# Designing an antibody against a DUF2489 domain

A tryptophan sits on a helix of this DUF2489 domain-containing protein from Burkholderiales, among greasy side chains and near an acidic turn. That patch is the site for an antibody Fv, which we follow through rounds of substitutions. Every structure and binding outcome here comes from computer prediction, not experiment.

Target: MKKHTTHWEYVRSVRQQVVSTAQAMLDGRLSFLIGSRQLAGLRHETDITDDDADFLIFVAIDSETDAFPLGSVREHWDQRALAKLEPKIKEAEFWASTVGADACRSLIARFAE

Starting Fv: VH: QVQLQQSRAELARPGASVKMSCKASGYSFASNAIQWVKQRPGQALEWIGYIDLDDGNTKNNQKFKDKATLTADKSSSTAYMQLSSLTSDDSAVYYCARGRYMFLYWGQGTTLTVSS VL: DIVLTQSPAILSVTPGDSVSLSCRASQSIHQFLHWYQQRSHESPRLLITYATTLQSGIPSRFSGNGSGTDFTLNINSVETEDFGMYFCQQGSENSSTFGGGTKLEIK

Structure prediction before any mutation:
């Protein structure tokens, strides 16, 4: 009983994190590459099946783009090399946003209060 | 910009083995997984398996488990496929492609002819 | 294993016609379907990823739709360079599957 209530409160908080992450991705406040990795990492914590179609899209985006340095890892790369990669990073961001936008909207609708 | 350069055409006899290569070059957002695909003349594409150039992990189509061996040399960004115990059914064009789930870049193909 | 069934096997058209090619999966593959073009004596070329996303450099006359088990590749106003084979493909962590192909040929 108390553990079940605590579990549901945790699930609700993770679902809220999914919603805020997905919204930030759609708003352009969060990279689709970074956001997809975050969403893929959260999928097991939302009390949903492992084969959920929306989360699997972000797993796929993360797996397809795992050669890119993201977040703090970029600090370890030569900044001149990163600048030369910028057109390809931009291409990957556009591709990811096109593939993942509908799944973002779906997760927001499904987990909204 | 991204290129997958495959080795030259092979001519072999039944029972022999051949080893073909796929050298990856150029930058891409695509994962460093190298996929191998068979195509017999006038037929569909058939997935053989993949190897990840970064960690060496492989997956094989069960149909090709005892036929194809996938290896890689990370330092040269080269994937290899060895086909063993050749028969006429192994005569085909073999492609390599780059990507994890989608095959974004393709090599030019290596033609294998097995004849007695 | 997942089976992808493409139809028709052969589609004969005149340049300028609009066509639809079908790919049906034996079980749900969600949006995890990709389309390739293969011109005669060439390597396959990725056209569309994840059912609907047109790849960079691919003409806008190509489009894809569908999810789950039924998928369609559309070509509006076929041009002479579009003749050749078209394959659908699904990929997962453990396996990949191609459809049998549709040959688009000049009538």
């Amino acid at each position: 009983m108390k553990k079940h209530t605590t579990h549901w409160e945790y699930v609700r908080s993770v679902r809220q994190q999914v919603v805020s992450t997905a919204q930030a991705m759609l708003d352009g406040r969060l990279s689709f590459l970074i956001g997809s990795r975050q969403l893929a990492g959260l999928r097991h914590e939302t009390d949903i099946t492992d084969d959920d179609a929306d989360f699997l899209i972000f797993v796929a985006i993360d797996s397809e783009t795992d050669a890119f340095p993201l977040g703090s890892v970029r600090e370890h790369w030569d900044q001149r090399a990163l600048a030369k990669l910028e057109p390809k990073i931009k291409e990957a961001e556009f591709w990811a946003s096109t593939v993942g936008a509908d799944a973002c909207r779906s997760l927001i609708a499904r987990f909204a209060e | 910009q991204v290129q997958l350069q495959q080795s030259r055409a092979e001519l072999a006899r039944p029972g022999a083995s051949v080893k073909m290569s796929c050298k990856a070059s150029g930058y891409s957002f695509a994962s460093n997984a190298i996929q191998w695909v068979k195509q017999r003349p006038g037929q569909a594409l058939e997935w053989i398996g993949y190897i990840d150039l970064d960690d060496g992990n492989t997956k094989n189509n069960q149909k090709f488990k005892d036929k194809a061996t996938l290896t890689a040399d990370k330092s040269s960004s080269t994937a290899y496929m060895q086909l063993s115990s050749l028969t006429s059914d192994d005569s085909a064009v073999y492609y390599c492609a780059r990507g994890r789930y989608m095959f974004l870049y393709w090599g030019q193909g290596t033609t294998l002819t097995v004849s007695s | 294993d997942i089976v992808l069934t493409q139809s028709p096997a052969i589609l004969s058209v005149t340049p300028g016609d609009s066509v639809s090619l079908s790919c049906r999966a034996s079980q749900s593959i969600h949006q995890f379907l990709h389309w390739y073009q293969q011109r005669s004596h060439e390597s396959p070329r990725l056209l569309i990823t994840y059912a609907t996303t047109l790849q960079s450099g691919i003409p806008s006359r190509f489009s894809g739709n569908g999810s789950g088990t039924d998928f369609t590749l559309n070509i509006n106003s076929v041009e002479t360079e579009d003749f050749g084979m078209y394959f659908c493909q699904q990929g997962s962590e453990n396996s990949s599957t191609f459809g049998g192909g549709t040959k688009l040929e000049i009538k």

Antibody residues carry H: (heavy) or L: (light) and are numbered sequentially along each chain; target residues have no prefix. Initially, CDR-H1 and CDR-H3 gather around E64 and D66, while the light chain covers L56, I57, W95 and V99. Each round modifies the reference, the best design so far, and its substitutions carry forward only if they beat it.

## Round 1: H:S28V+H:S31R

How would you describe this pair's impact on binding?

Result: Negative, the prediction says. In CDR-H1, H:S31 hydrogen-bonds to D66 and pairs backbones with E64. Arginine loses both bonds and only brushes D66, despite their opposite charges, perhaps because it is too long. H:V28 makes no lasting contact.

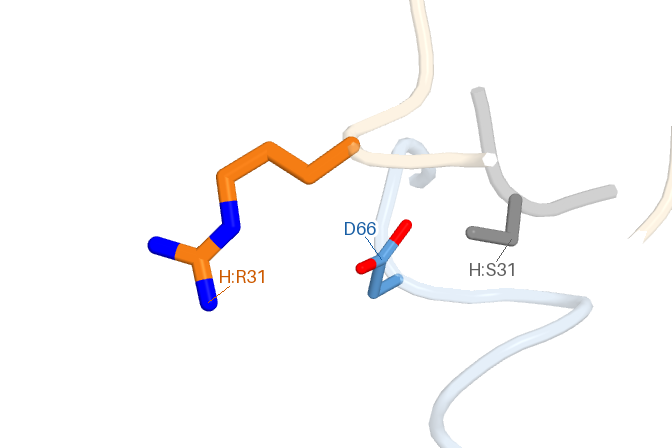
H:S31R near D66, old binder overlaid on the new pose, with the old side chain gray, the new orange and target residues blue. The close-ups each come from a single predicted structure, whose polar contacts are dashed; only those that persist from model to model count as bonds in the text.

## Round 2: H:Y27R+L:S92N

Is this variant predicted to be the better binder?

Result: Yes, and it becomes the reference. H:Y27 lies against F68, L85 and K88; arginine meets W77 instead. H:S31 loses its D66 bond, but H:A30 gains backbone hydrogen bonds with D66 and A67 and rests on F68. This resettling of CDR-H1 may explain the gain, since L:92 makes no steady contact either way.

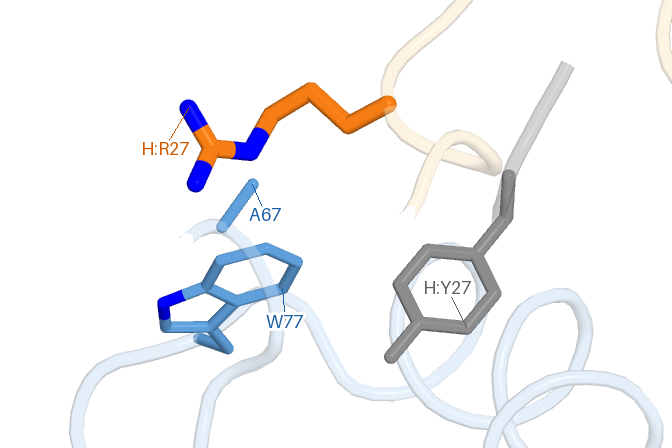
H:Y27R with A67 and W77, old binder overlaid on the new pose.

## Round 3: H:S28A+L:F32L+L:Y50K

How would these substitutions change engagement with the target?

Result: They greatly weaken predicted engagement, leaving no reliable pose. H:S28 is peripheral, but L:F32 covers L56 and I57, and L:Y50 covers I57, A60, W95 and V99. Removing both rings and bringing a charge to this hydrophobic surface is the likely problem.

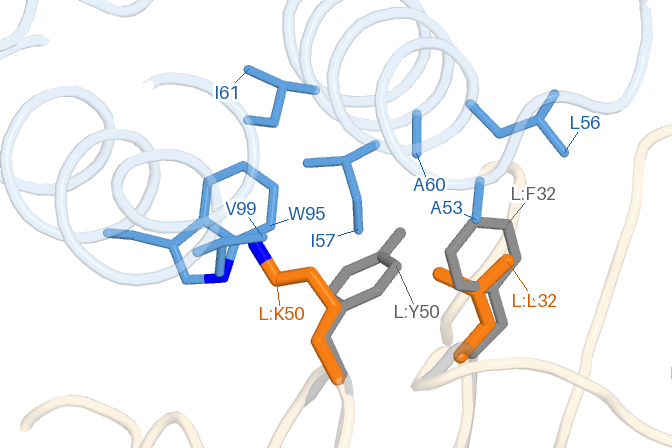
L:Y50K and L:F32L overlaid on the earlier pose, near L56, I57, W95 and V99.

## Round 4: H:D55S+L:Q31N

With this pair, is binding tightened or loosened?

Result: Tightened in the model, giving a new reference. The shorter L:N31 only grazes I57, and H:55 stays off the target, but H:N32 gains hydrogen bonds to D66 and contact with A67. Removing an acid from CDR-H2 might ease the approach to this acidic turn.

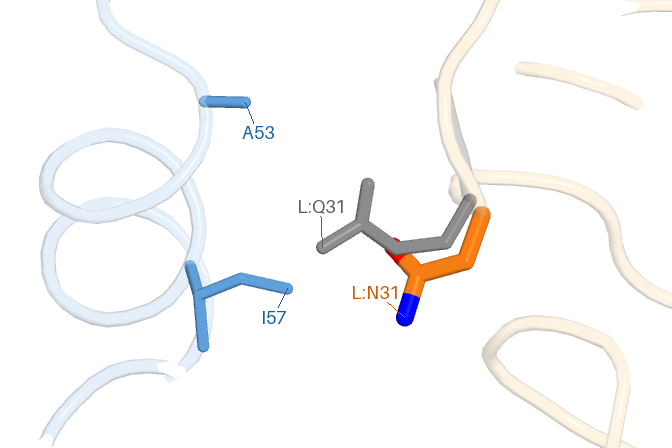
L:Q31N beside A53 and I57.

## Round 5: H:F29I+L:T53P

Relative to the reference, is this a tighter or looser binder?

Result: Looser, as predicted binding goes. H:I29 skims A67 and F68 as phenylalanine does, and proline keeps CDR-L2 against T98 and V99. The contacts don't explain the drop.

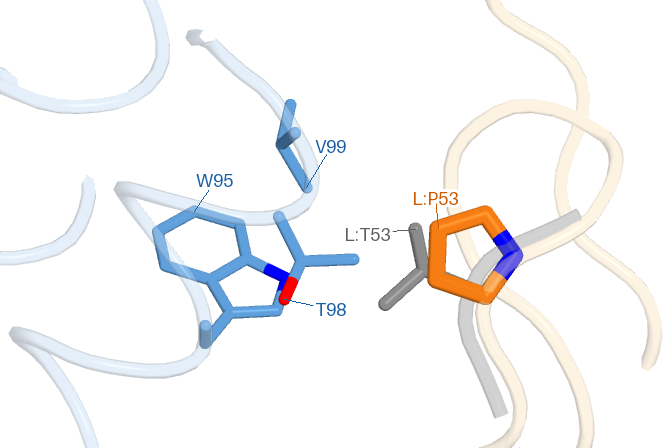
L:T53P with W95, T98 and V99.

## Round 6: L:F32L+L:S56H

What impact does this pair have on binding?

Result: Strongly negative in the prediction, with no dependable pose. Leucine again replaces the ring over L56 and I57, while bulkier histidine replaces a serine that hydrogen-bonds to E91. Either could be responsible.

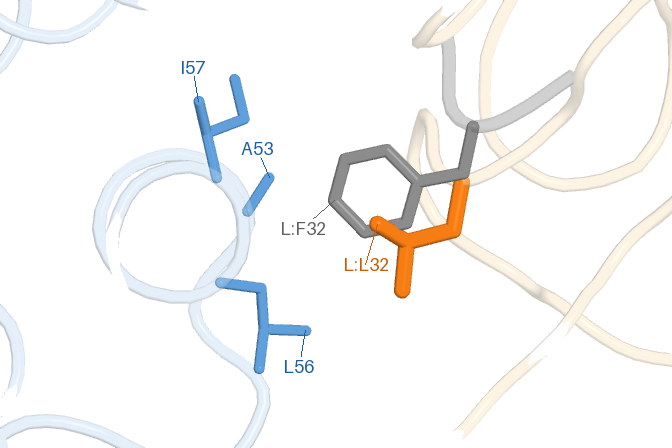
L:F32L near A53, L56 and I57.

## Round 7: H:A30T+L:H30N

Is this variant expected to bind better?

Result: No, it is predicted worse. H:T30 retains the backbone bonds to D66 and A67 and the contact with F68, and L:N30 still rests on A53. Nothing here reveals why.

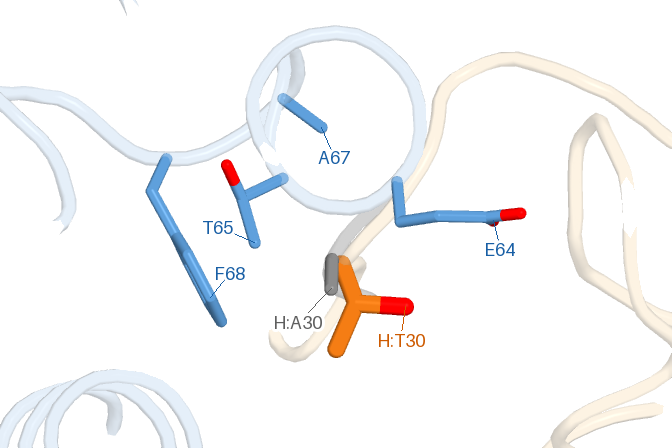
H:A30T among E64, T65, A67 and F68.

## Round 8: H:Y101M+L:Y50S

How would these substitutions alter engagement?

Result: Modelled engagement weakens sharply, and no convincing pose emerges. H:Y101 in CDR-H3 lies on A60 and S63, and L:Y50 spans I57, W95 and V99. Flexible methionine and tiny serine probably cannot replace those broad rings.

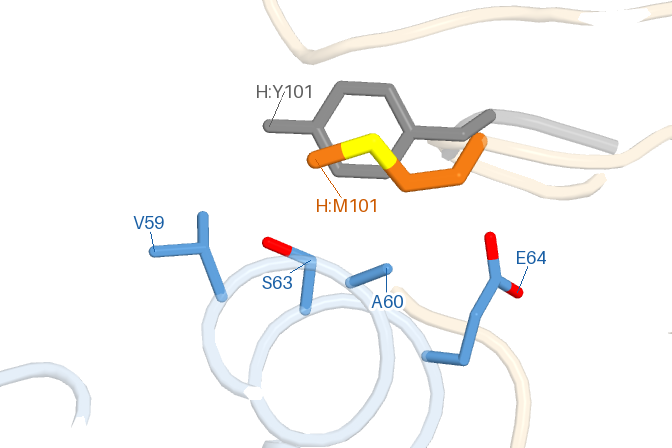
H:Y101M with V59, A60, S63 and E64.

## Round 9: H:S31R+H:Y101F

Does this pair tighten or loosen binding?

Result: Loosened greatly, by prediction, with no trustworthy pose. Phenylalanine removes only a hydroxyl, whereas arginine replaces a small residue hydrogen-bonded to the S63 and E64 backbone. Round 1 casts suspicion on H:S31R without isolating it.

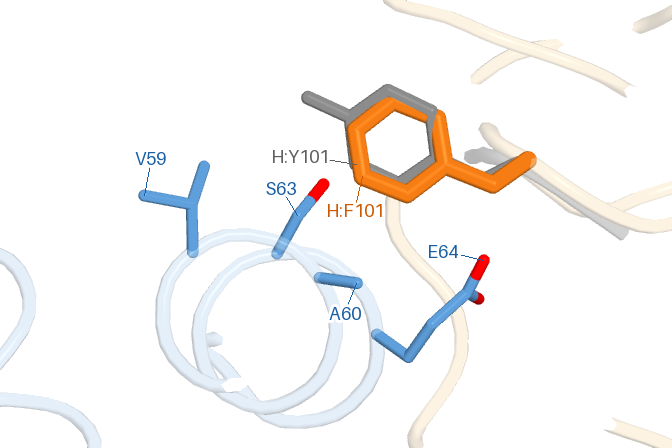
H:Y101F beside V59, A60, S63 and E64.

## Round 10: H:S28T+H:R100F+L:S56N

Is this variant tighter or looser than the reference?

Result: Far looser in the model. H:F100 keeps arginine's contacts with S63 and E64, L:N56 still bonds to E91, and H:T28 settles on L85. However, H:S31 and H:N32 lose backbone bonds along the acidic turn, which may favor a positive charge at H:100.

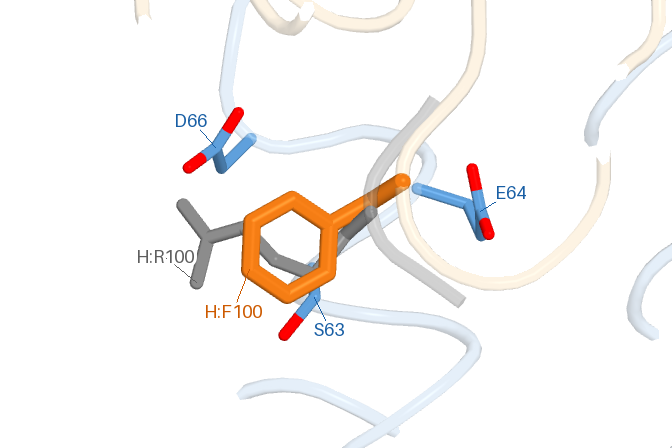
H:R100F with S63, E64 and D66.

## Round 11: H:A30L+L:T49Y+L:T53Q

How would you rate this trio's effect on binding?

Result: Strongly negative, computationally. The pose shifts, and H:L30 lies on E64 without alanine's backbone bonds to D66 and A67. Framework residue L:49 trades its W95 hydrogen bond for packing, and L:Q53 loses V99. New hydrophobic contacts from H:F29 apparently cannot make up for the lost bonds, including those from H:N32 to D66.

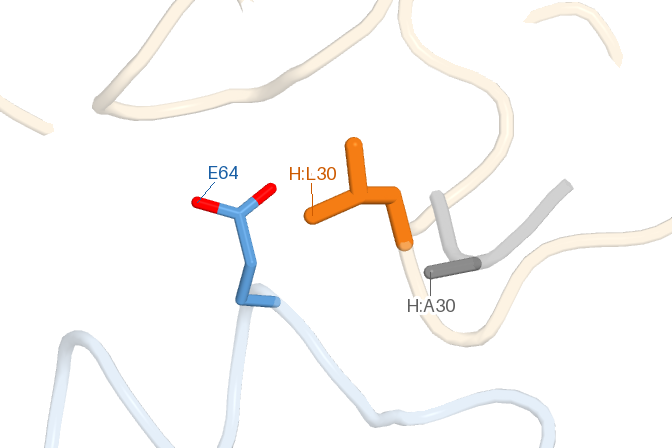
H:A30L near E64, old binder overlaid on the new pose.

## Round 12: H:G99S+L:T53D

Is this the better predicted binder?

Result: No, it is predicted far worse and cannot be placed reliably. Serine adds a side chain where glycine skirts E64, and aspartate puts charge where threonine meets T98 and V99. Crowding and the cost of burying charge are both plausible.

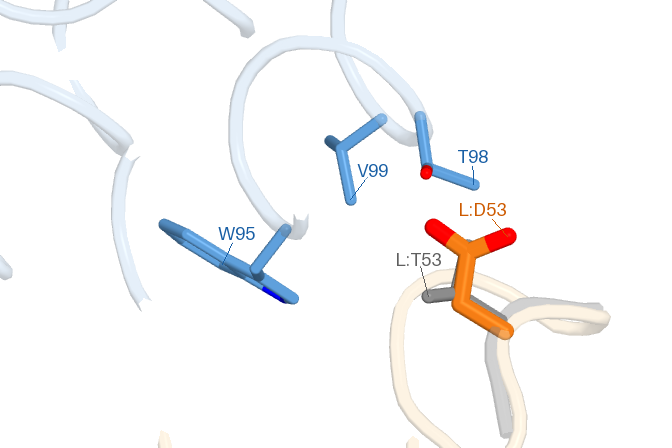
L:T53D overlaid on the earlier pose, with W95, T98 and V99.

## Round 13: H:S28T+L:N31R+L:T53S

What happens to engagement with these substitutions?

Result: Predicted engagement weakens greatly. L:S53 adds hydrogen bonds to T98 and V99, while L:R31 and H:T28 make only glancing contacts. Meanwhile, H:A30 loses its hold on D66, A67 and F68, which seems to outweigh the new bonds.

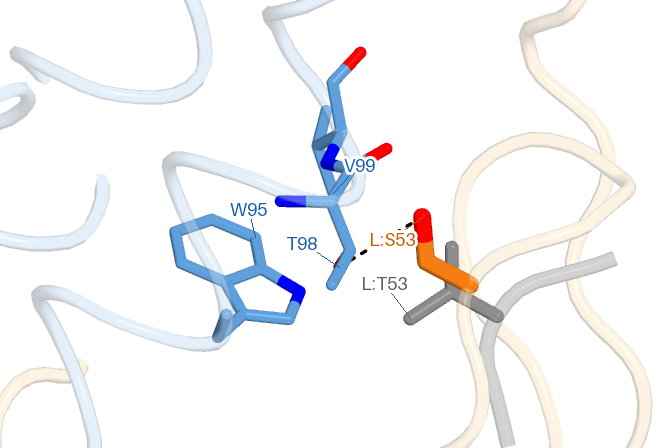
L:T53S beside W95, T98 and V99.

## Round 14: H:Y101W+H:L104A+L:Y50F

With this trio, is binding tightened or loosened?

Result: Tightened, the model suggests, and this becomes the reference. H:W101 keeps the backbone bond to E64 and the contact with A60, exchanging S63 for L56 and V59. L:F50 adds A60 to tyrosine's contacts, and H:104 stays off the target. Fuller hydrophobic coverage is a plausible cause, though no substitution is tested alone.

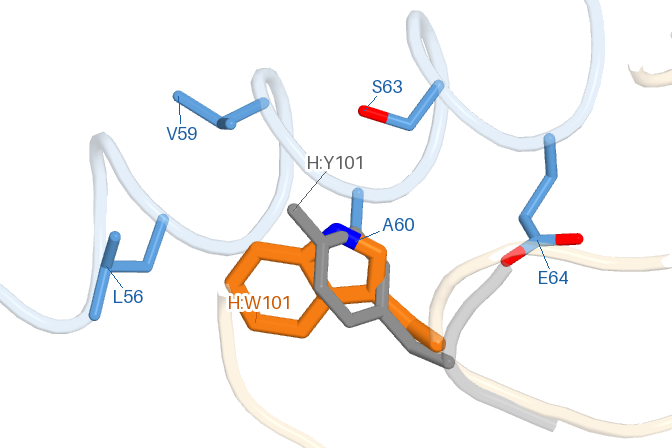
H:Y101W with L56, V59, A60, S63 and E64.

## Round 15: H:S28N+H:G99I+H:W101M

Does this variant bind more tightly or loosely than the reference?

Result: Much more loosely, by prediction. H:M101 retains A60 and the E64 bond but loses L56 and V59. H:I99 presses on E64, possibly displacing H:S31, which loses its S63 and E64 contacts. H:N28 remains peripheral.

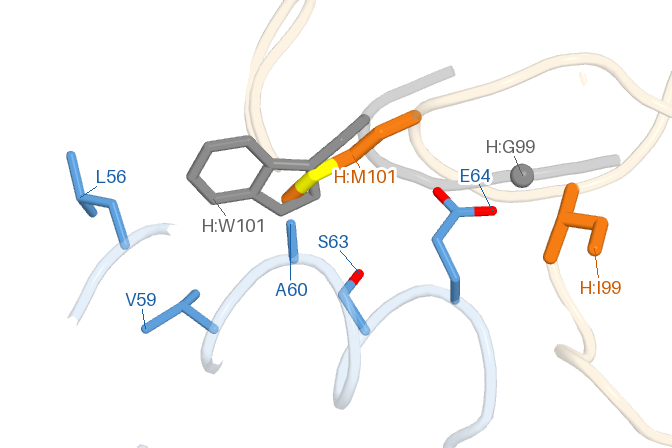
H:W101M and H:G99I near L56, V59, A60 and E64.

## Round 16: H:F29I+H:Y105F

How would you describe this pair's impact?

Result: Negligible in the prediction, so the reference stays. H:29 still skims A67 and F68, and H:105 loses only a faint touch on K88. H:S31 drops its E64 backbone bond while H:R27 gains A81. This tolerance of H:F29I hints that proline was the trouble in round 5.

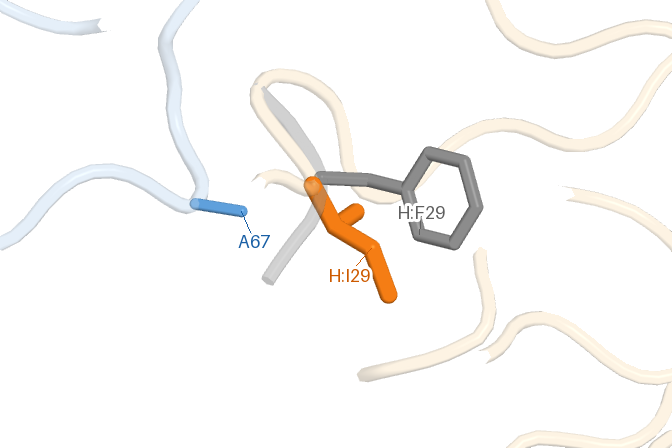
H:F29I beside A67.

## Round 17: H:G99D+L:F32Y

Is this variant predicted to bind better?

Result: No, far worse, with no credible pose. Aspartate brings a like charge toward E64, and tyrosine adds a polar hydroxyl to the ring on L56 and I57. Both are plausible liabilities.

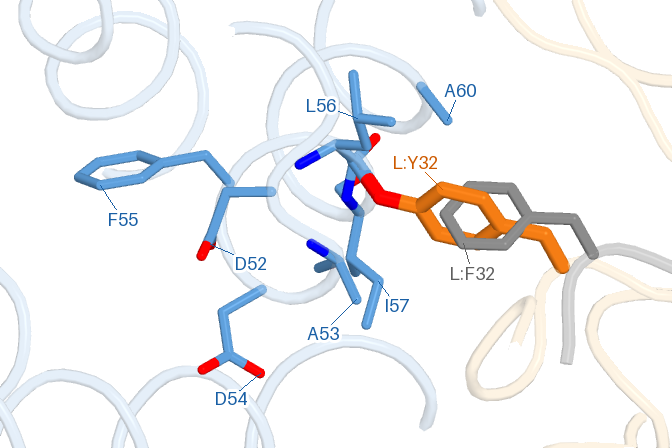
L:F32Y near D52, A53, L56 and I57.

## Round 18: L:F32I+L:T53D

How would this pair change engagement?

Result: It greatly weakens computed engagement. L:I32 keeps L56 but loses I57, and L:D53 keeps V99 but loses T98. L:S56 releases E91, and the salt bridge from L:E93 to R43 breaks. A new bridge from H:R100 to D66 apparently cannot offset the light chain's losses.

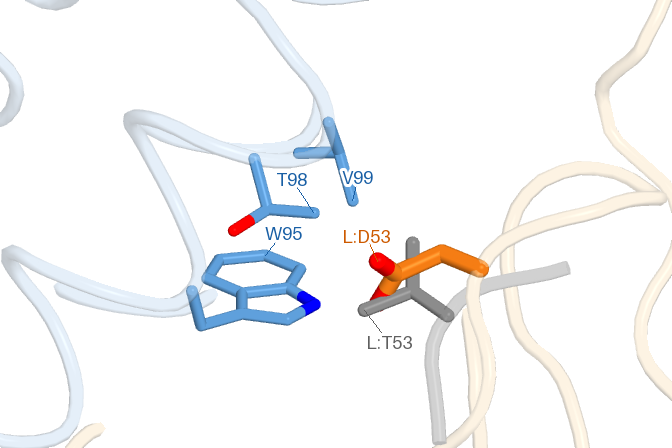
L:T53D with W95, T98 and V99.

## The resulting design

The best design comes from round 14. It carries H:Y27R+H:D55S+H:Y101W+H:L104A and L:Q31N+L:Y50F+L:S92N, and is predicted to bind far better than the start, with a confidently modelled interface.

Final Fv: VH: QVQLQQSRAELARPGASVKMSCKASGRSFASNAIQWVKQRPGQALEWIGYIDLDSGNTKNNQKFKDKATLTADKSSSTAYMQLSSLTSDDSAVYYCARGRWMFAYWGQGTTLTVSS VL: DIVLTQSPAILSVTPGDSVSLSCRASQSIHNFLHWYQQRSHESPRLLITFATTLQSGIPSRFSGNGSGTDFTLNINSVETEDFGMYFCQQGNENSSTFGGGTKLEIK

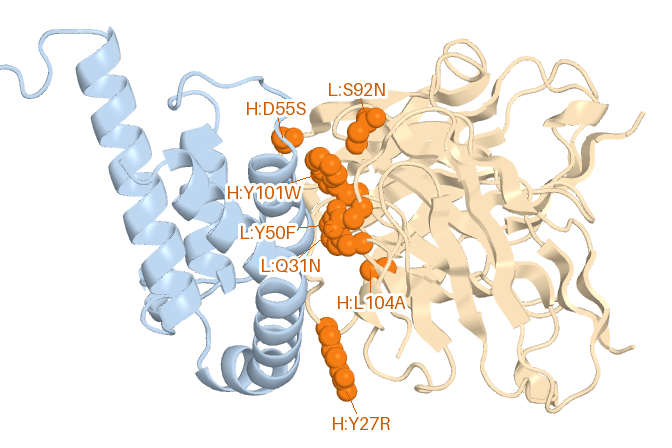
The final complex, with the target pale blue, the binder pale orange and side chains that differ from the start as orange spheres.

## What this target wants

The predictions favor aromatic cover on the hydrophobic helices: tryptophan at H:101 over L56, V59 and A60, phenylalanine at L:32 over L56 and I57, and phenylalanine or tyrosine at L:50 reaching W95 and V99.

Along S63 to A67, they favor close hydrogen bonding, largely through backbone. Small H:A30 and H:S31, together with H:N32, line this turn, while H:R100, H:W101 and H:M102 bond to E64, and H:M102 also rests on W95. Small hydroxyl-bearing residues complete the light chain's hold, with L:T49 at W95, L:T53 at T98 and V99, and L:S56 at E91. L:E93 supplies an acid for R43.

Because substitutions always come in groups, the cautions are inferences. The predictions argue against enlarging H:A30, H:S31 or H:G99, replacing L:F32 or L:T53, losing the arginine at H:100 or the rings at H:101 and L:50, and adding contacts at the expense of CDR-H1's backbone bonds.